Side-chain choices for a minibinder against a barstar domain-containing protein

The binder covers a patch of β-strands, with neighbouring loops and helices, on a barstar (barnase inhibitor) domain-containing protein. This surface mixes exposed hydrophobic side chains with acidic and basic ones.

Target sequence: MFYKFSLIDAESDLIIGNSSELIGLTGNCIEKMDSEVFHKIILKNFRFNDEFKEYCKKNKTYINNLYLTILNNEGIPIGSYYLILKEPQYYFRSEFSECRIELELIGELLQVAAEEDLAIWEMRRSSLTEKNVWTTLSKEQRIGWIEVARLHYKTSHNSQDQQNGKYYIDTANVTNSSDFFCALGEAINGPGGYYGYDIKSLEDCLCGGFGAAPPFVIYLLNVNSKWKKDISFVQQLKEVFSVRNVALVCN

The starting design is a helical minibinder of 65 residues: ELEDERFERLRERIEGFARRLQADPGNERARDRFESHALAMKKEFARQFPAAPQIVEDAEAVLRQ

Predicted complex (target, then binder):
């Protein structure tokens, strides 16, 4: 049976259970306790995983840090959000309901999802087969596209960095930094791919682990007046690439 | 910028729990919250810098002092 969400223990990576609906990722459901503000997460139609129940029979199970995990239409994890529980949960030798329940979690979301992010997650439940879907999105949605790509990359990628790669970016539709990063992520990592969202995160990606390691070459195709609109960004980009041994070649 | 805000919030909370623990070393709740936020920071640092595991170990050591 396929669910839309999984709850995963961040320490052990055990799947605690699965659900059909997750409410509260935007952080709008809050609870104030002892002068602190906590987020409320509700997992509907939740069922504890059989392997987790067996694990709890044998191990002192202290659950505090959770991945709230999004599944694609094939039940495969495609991204997650991090929740630190207000109160740790102890499941050692616990009795578990065999029925589906509504599970309420109170804690601290490390980051919240924007409404745009939620819409993009729904698009990502089906596999992307082609580049440039982001070109059909509004400016706000493109920010969400990149954020979802960032979270998806860490869930899906286990491959080593490509060395001495050559990547091609069609700049006909690139007018600002967000457009550039949408295109760059796909040039390096394929449809829906990620390689930074600003200059600082680009520098982090250039340290390795995101699919391409310097030195490499980026070819900019169809460069025109739209490419030059954000002069400050273009200058910062050229400087970072030059310092990190990435060649930026225009045609 | 969003990543900077996330790390800063974690840092602030970790420092707060560390101060409570220094004031009352037997405070089990403060210890648990310190440990949970330290793990969160370790996981997020590793996500951001997957090619630099030594940096993660060094940052964890600093946070526990």
């Amino acid at each position: 049976m396929f669910y839309k969400f999984s709850l995963i223990d961040a320490e052990s990576d055990l799947i605690i259970g699965n659900s059909s609906e997750l409410i509260g990722l935007t952080g709008n459901c809050i609870e104030k306790m002892d002068s602190e503000v906590f987020h409320k997460i509700i997992l509907k139609n939740f069922r504890f995983n059989d392997e987790f129940k067996e694990y709890c029979k044998k191990n002192k199970t202290y659950i505090n840090n959770l991945y709230l995990t999004i599944l694609n239409n094939e039940g495969i994890p495609i991204g997650s959000y991090y929740l630190i529980l207000k109160e740790p949960q102890y499941y050692f030798r616990s009795e578990f309901s065999e029925c589906r329940i509504e599970l309420e979690l109170i804690g601290e979301l490390l980051q919240v999802a924007a409404e745009e992010d939620l819409a993009i997650w729904e698009m990502r439940r089906s596999s992307l087969t082609e580049k440039n879907v982001w070109t059909t999105l509004s400016k706000e949605q493109r920010i969400g596209w990149i954020e979802v790509a960032r979270l998806h990359y860490k869930t899906s990628h286990n491959s080593q960095d490509q060395q001495n790669g050559k990547y091609y970016i069609d700049t006909a539709n690139v007018t600002n930094s967000s457009d550039f990063f949408c295109a760059l992520g796909e040039a390096i990592n394929g449809p829906g791919g990620y390689y930074g969202y600003d200059i600082k995160s680009l520098e982090d990606c250039l340290c390795g682990g995101f699919g391409a390691a310097p030195p490499f070459v980026i070819y900019l195709l169809n460069v025109n007046s739209k490419w030059k609109k954000d002069i400050s960004f273009v200058q910062q980009l050229k400087e970072v690439f030059s310092v990190r041994n990435v060649a930026l070649v225009c045609n | 910028e969003l990543e900077d805000e996330r790390f800063e919030r974690l840092r602030e909370r970790i420092e707060g729990f560390a101060r409570r623990l220094q004031a009352d070393p037997g405070n089990e709740r403060a210890r648990d919250r310190f440990e949970s936020h330290a793990l969160a920071m370790k996981k997020e640092f590793a996500r951001q810098f997957p090619a630099a595991p030594q940096i993660v170990e060094d940052a964890e050591a600093v946070l526990r002092q």

All structures and binding outcomes described here are computed, not measured. Each mutant is built on the best design so far, the incumbent, and compared with it. Replacements are always in the binder, and carry forward only when the mutant takes over.

Lys43→Gln, in the binder's second helix, is strongly disfavored by the calculation. The lysine hydrogen-bonds to the backbone of target Ala10 and lies against target Tyr82, whereas the mutant cannot be placed reliably on the target. Lysine's reach and charge probably matter here.

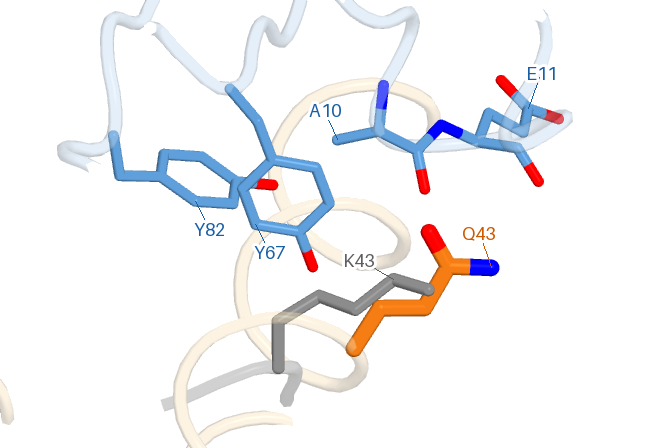
Lys43→Gln overlaid on the earlier pose, with the old side chain gray, the new one orange, and target Ala10, Glu11 and Tyr82 blue. Each close-up shows one of several predicted models, with close polar atoms joined by dashes; the discussion ignores those that don't recur across predictions.

His37→Asn, in the same helix, comes out far behind in the prediction. Histidine rests on target Ile84 and hydrogen-bonds to target Glu108, both strand residues. The mutant has no dependable modelled pose, but asparagine may be too small to do both jobs.

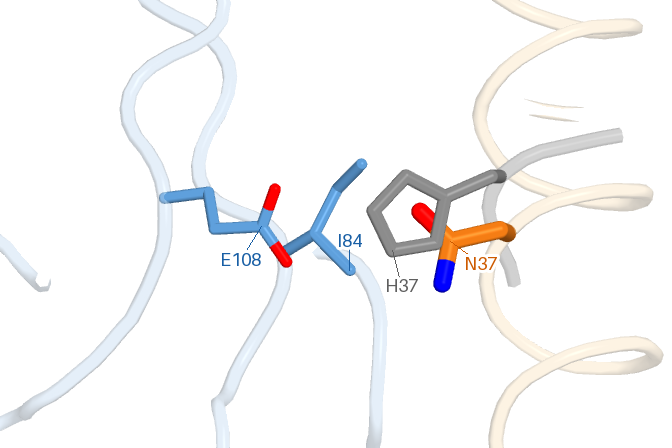
His37→Asn overlaid on the earlier pose, beside target Ile84 and Glu108.

Asp32→Gln outperforms the starting design in silico and becomes the incumbent. Early in the second helix, this residue trades a hydrogen bond to target Tyr62 for one to target Asn64, and now meets target Pro88. Longer reach or removal of the negative charge could explain the gain.

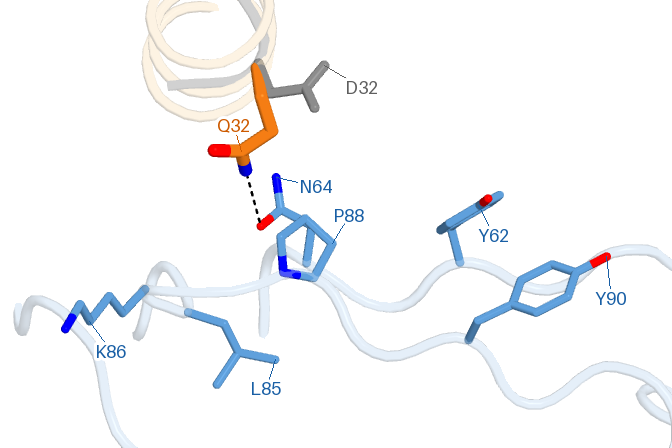
Asp32→Gln with target Tyr62, Asn64 and Pro88.

With Arg47→Gln, near the end of the second helix, predicted binding is stronger, and the replacement is kept. The arginine has no stable partner in the incumbent, and glutamine only grazes target Gly209. These contacts do not explain the improvement.

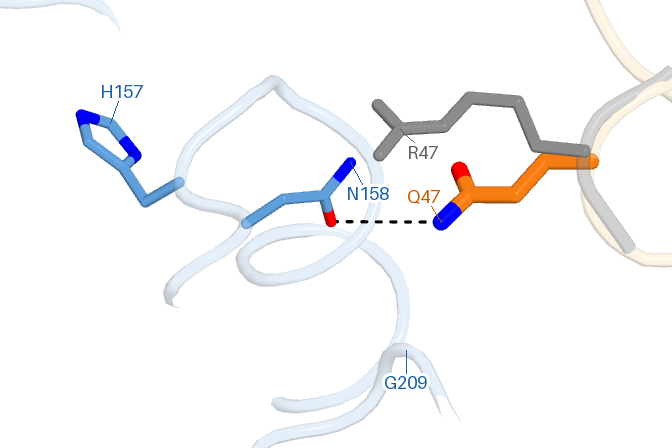
Arg47→Gln near target His157, Asn158 and Gly209.

The Arg6→Tyr mutant, altered in the first helix, is expected to be a weaker binder. Both side chains lie against target Gln111, and tyrosine removes a positive charge near target Arg150. That ought to ease repulsion, so the contacts leave the loss unexplained.

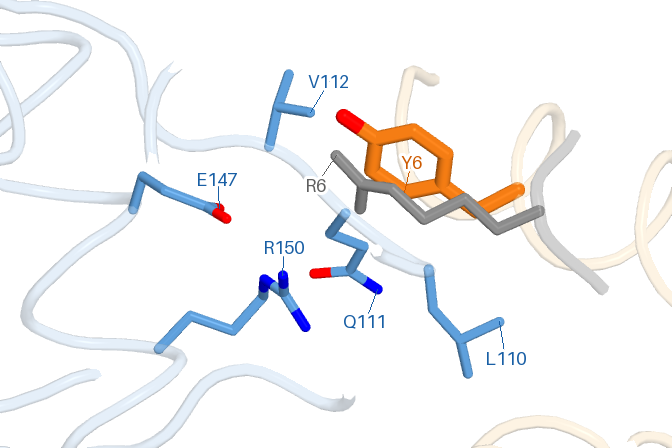
Arg6→Tyr with target Gln111, Glu147 and Arg150.

Gln32→His comes out about level in the prediction, so glutamine stays. Histidine preserves the hydrogen bond to target Asn64 and the contact with target Pro88, its ring apparently standing in for the amide.

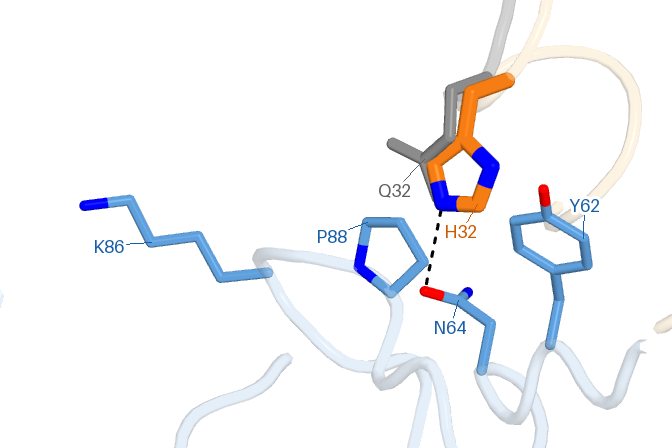
Gln32→His beside target Asn64 and Pro88.

Arg33→His, one residue along, underperforms in silico. Arginine forms a salt bridge with target Glu36 and a hydrogen bond to the backbone of target Leu85, while histidine merely brushes target Lys86. A shorter, mostly neutral side chain seems ill suited to this acidic spot.

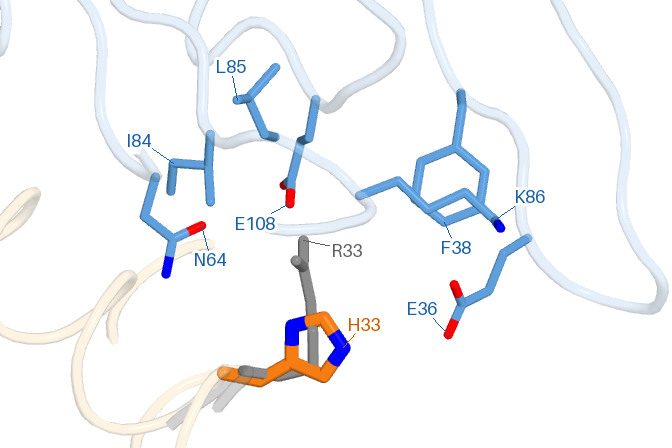
Arg33→His with target Glu36, Leu85 and Lys86.

Glu1→Gln, at the binder's amino terminus, leaves predicted binding essentially unchanged. A like-charge pairing with target Asp198 gives way to a backbone hydrogen bond. Chain ends are often mobile, which may be why this earns nothing.

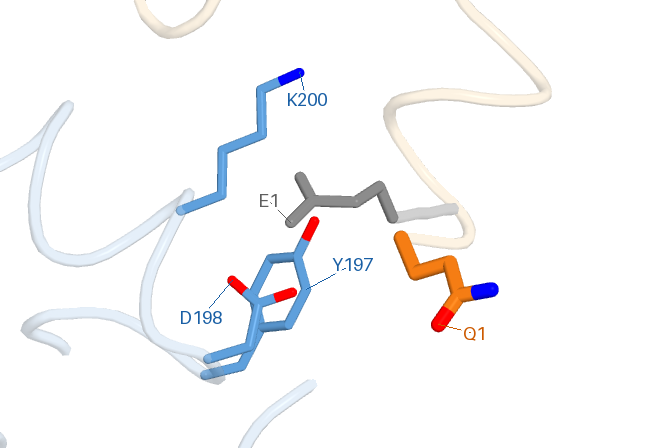
Glu1→Gln near target Tyr197, Asp198 and Lys200.

The calculation is indifferent to Glu44→Gln, in the second helix. The salt bridge and backbone hydrogen bond with target Lys154 disappear, but the similarly shaped glutamine still sits against target Tyr82 and Leu110. The charge here appears dispensable.

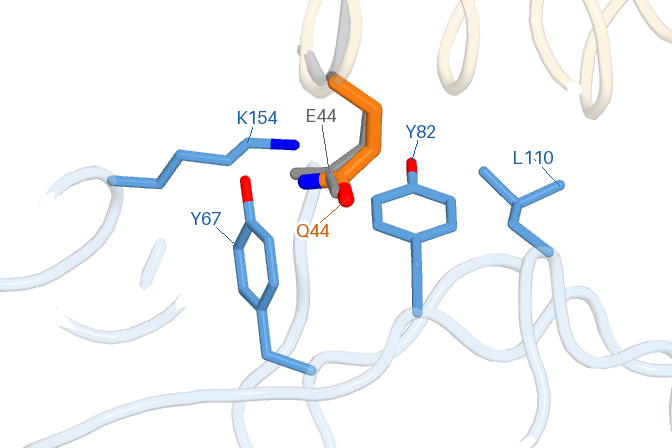
Glu44→Gln with target Tyr82, Leu110 and Lys154.

Arg13→Asn + His37→Trp + Ala40→Val is expected to be a much weaker binder. In the first helix, position 13 loses its salt bridge to target Glu108 and its hydrogen bonding to target Ser35. Tryptophan keeps the contact with target Ile84 but makes no hydrogen bond to target Glu108, and valine spreads from target Tyr82 onto Ile84 and Leu110. Depriving that glutamate of polar partners may be costly, though no single replacement can be blamed.

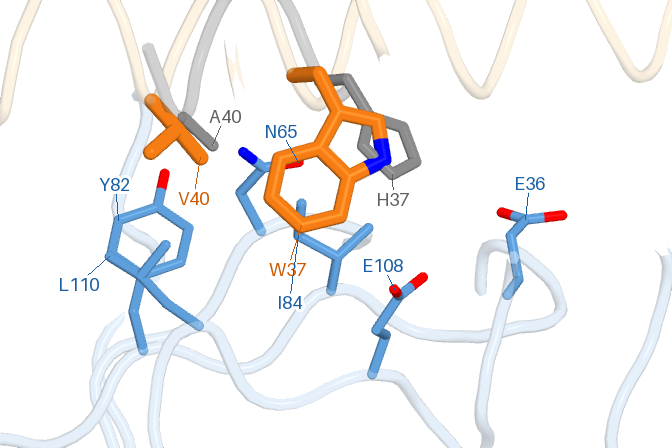
His37→Trp + Ala40→Val among target Tyr82, Ile84, Glu108 and Leu110.

Gln32→Arg roughly ties with the incumbent in silico. Arginine gives up the hydrogen bond to target Asn64 but still leans on target Pro88. Glutamine, histidine and arginine all reach that proline and lack aspartate's negative charge, so these features may count for more than the hydrogen bond.

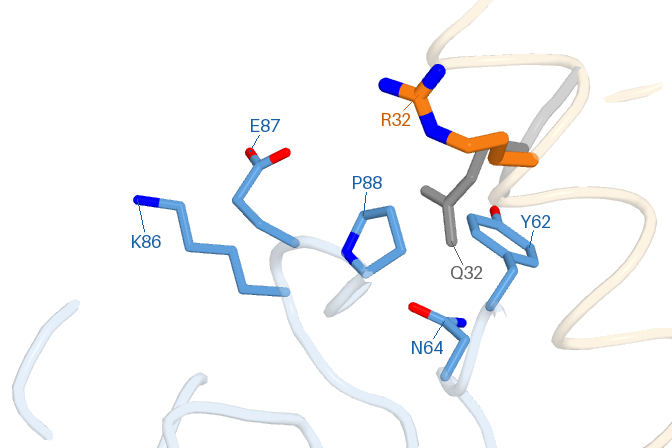
Gln32→Arg with target Asn64, Glu87 and Pro88.

For Glu1→Met + Arg13→Lys + Gln32→His, predicted binding is about the same. Methionine hardly engages target Tyr197 and Asp198, and histidine retains the contact with target Pro88. Lysine drops arginine's contacts with target Ser35 and Glu36 but preserves the salt bridge to target Glu108, possibly the main job of position 13.

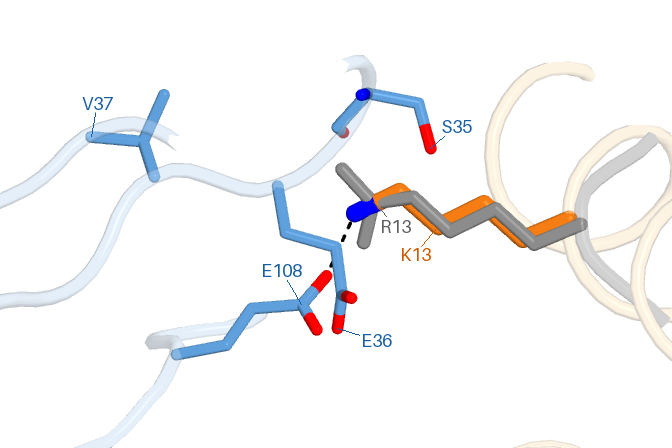
Arg13→Lys beside target Ser35, Glu36 and Glu108.

Glu1→Trp + Arg33→Trp + Glu44→Met underperforms by a wide margin in silico. The terminal tryptophan only skims the target, and methionine keeps the packing at position 44 without the salt bridge to target Lys154. Binder Trp33 lies against target Phe38, Ile84 and Lys86, but the salt bridge to target Glu36 is gone. The earlier histidine result makes position 33 a suspect, although this mutant does not isolate it.

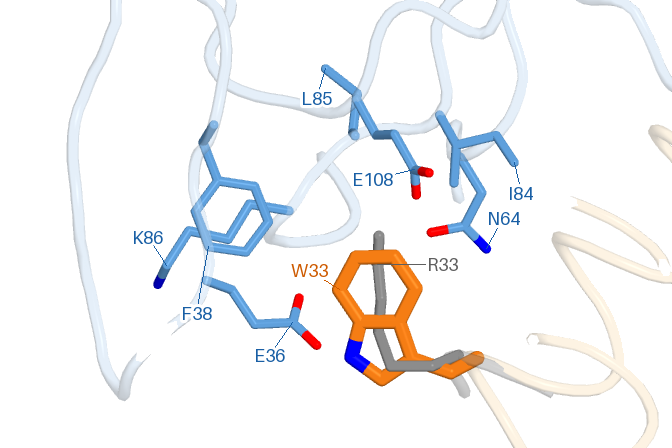
Arg33→Trp with target Glu36, Phe38, Ile84 and Lys86.

His37→Tyr is neither favored nor disfavored by the calculation. Like histidine, tyrosine covers target Ile84 and hydrogen-bonds to target Glu108, and it also bonds to target Glu36. Together with the asparagine and tryptophan mutants, this suggests a preference for a ring with a well-placed polar group.

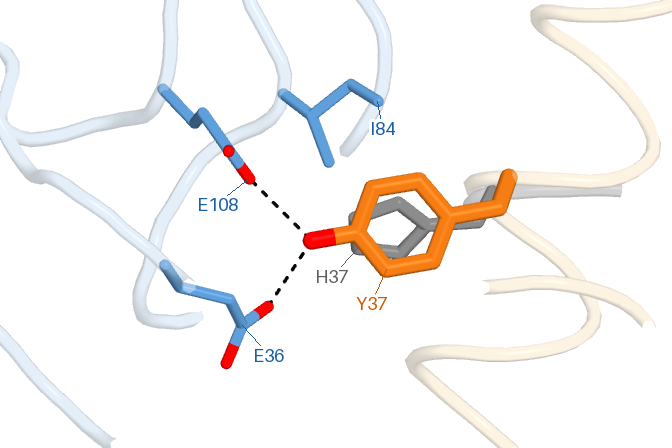
His37→Tyr with target Glu36, Ile84 and Glu108.

Leu39→Tyr, in the second helix, draws about even in the prediction. Tyrosine keeps leucine's contacts with target Glu11 and Asn65, and also touches target Ala10 and hydrogen-bonds to its backbone. There seems to be room for the ring but little reward.

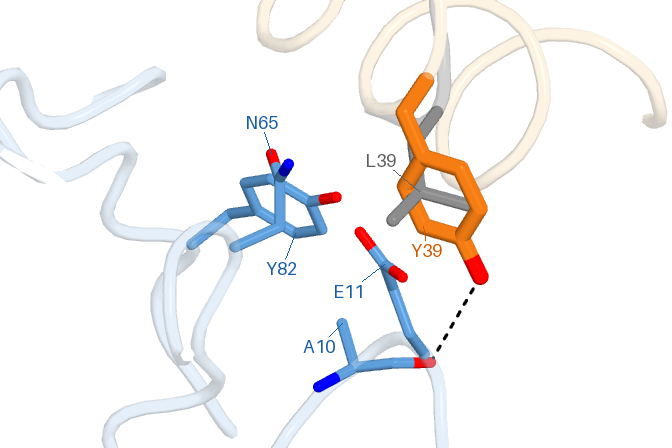
Leu39→Tyr beside target Ala10, Glu11 and Asn65.

Leu2→Thr + Arg13→Lys + Gln47→Arg comes out ahead in the prediction, and all three replacements enter the incumbent. Threonine settles against target Tyr197, which leucine scarcely reached, and lysine holds the salt bridge to target Glu108. The restored arginine now lies along target Tyr153 and hydrogen-bonds to it. Elsewhere, binder Phe17 meets target Glu36, and binder Arg33 regains a salt bridge to target Glu108. Credit cannot be divided, and since removing Arg47 helped earlier, its value may depend on the rest of the binder.

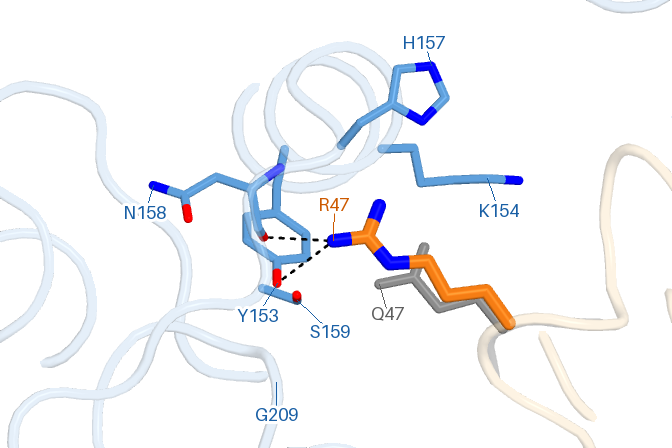
Gln47→Arg with target Tyr153, Lys154 and Gly209.

With Ala40→Trp, in the second helix, predicted binding is weaker. Alanine fits against target Tyr82 and Ile84. Tryptophan also reaches target Leu110, but binder Lys43 loses its contact with target Tyr82, so the bulk may disturb its neighbours.

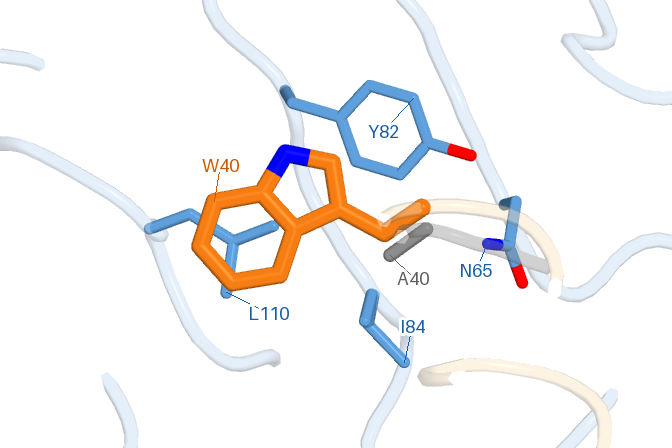
Ala40→Trp among target Tyr82, Ile84 and Leu110.

Leu39→Lys performs much like the incumbent in silico and is not kept. Lysine gains a salt bridge with target Glu11 and loses contact with target Asn65, changes that may offset each other.

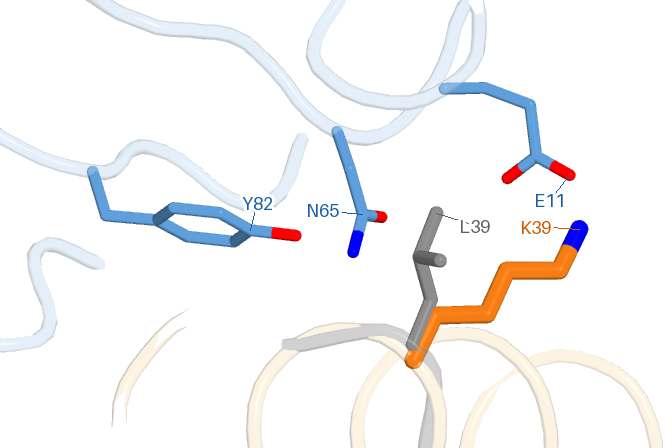
Leu39→Lys beside target Glu11 and Asn65.

The best design overall differs from the start by Leu2→Thr + Arg13→Lys + Asp32→Gln, with position 47 back at arginine. It has a confidently modelled interface and comes out far ahead of the starting design in the prediction.

Final sequence: ETEDERFERLREKIEGFARRLQADPGNERARQRFESHALAMKKEFARQFPAAPQIVEDAEAVLRQ

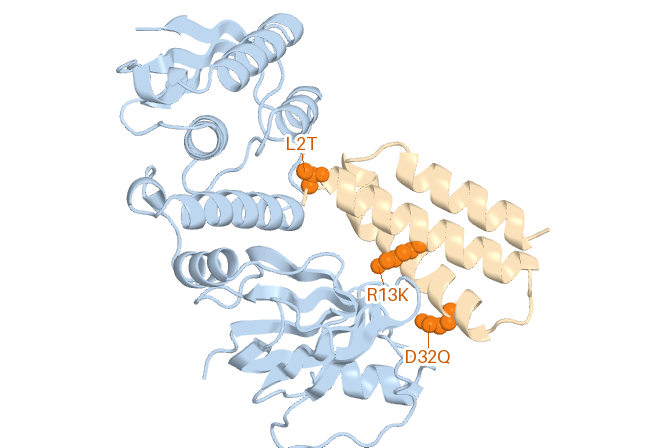
The final complex, with the target pale blue, the binder pale orange, and side chains that differ from the start as orange spheres.

Against this target, the predictions favor a binder whose second helix carries the core of the interface. They favor lysine at 43, reaching target Ala10, Asp13 and Tyr82, and histidine or tyrosine at 37, spanning target Ile84 and Glu108. Target Glu36 and Glu108 appear to want positive partners: arginine at binder position 33 and, on the evidence of combined replacements only, lysine or arginine at 13. Glutamine, histidine or arginine suits position 32, beside target Pro88, while alanine is preferred at 40 and arginine over tyrosine at 6. Binder Thr2 and Arg47 are supported only as a group with Lys13. Positions 1, 39 and 44 tolerate the single replacements tried, without gain.

The predictions argue against aspartate at 32, bulk at 40, giving up the ring at 37, and removing the long, positive side chains at 33 or 43. Extra contacts alone do not reliably strengthen predicted binding.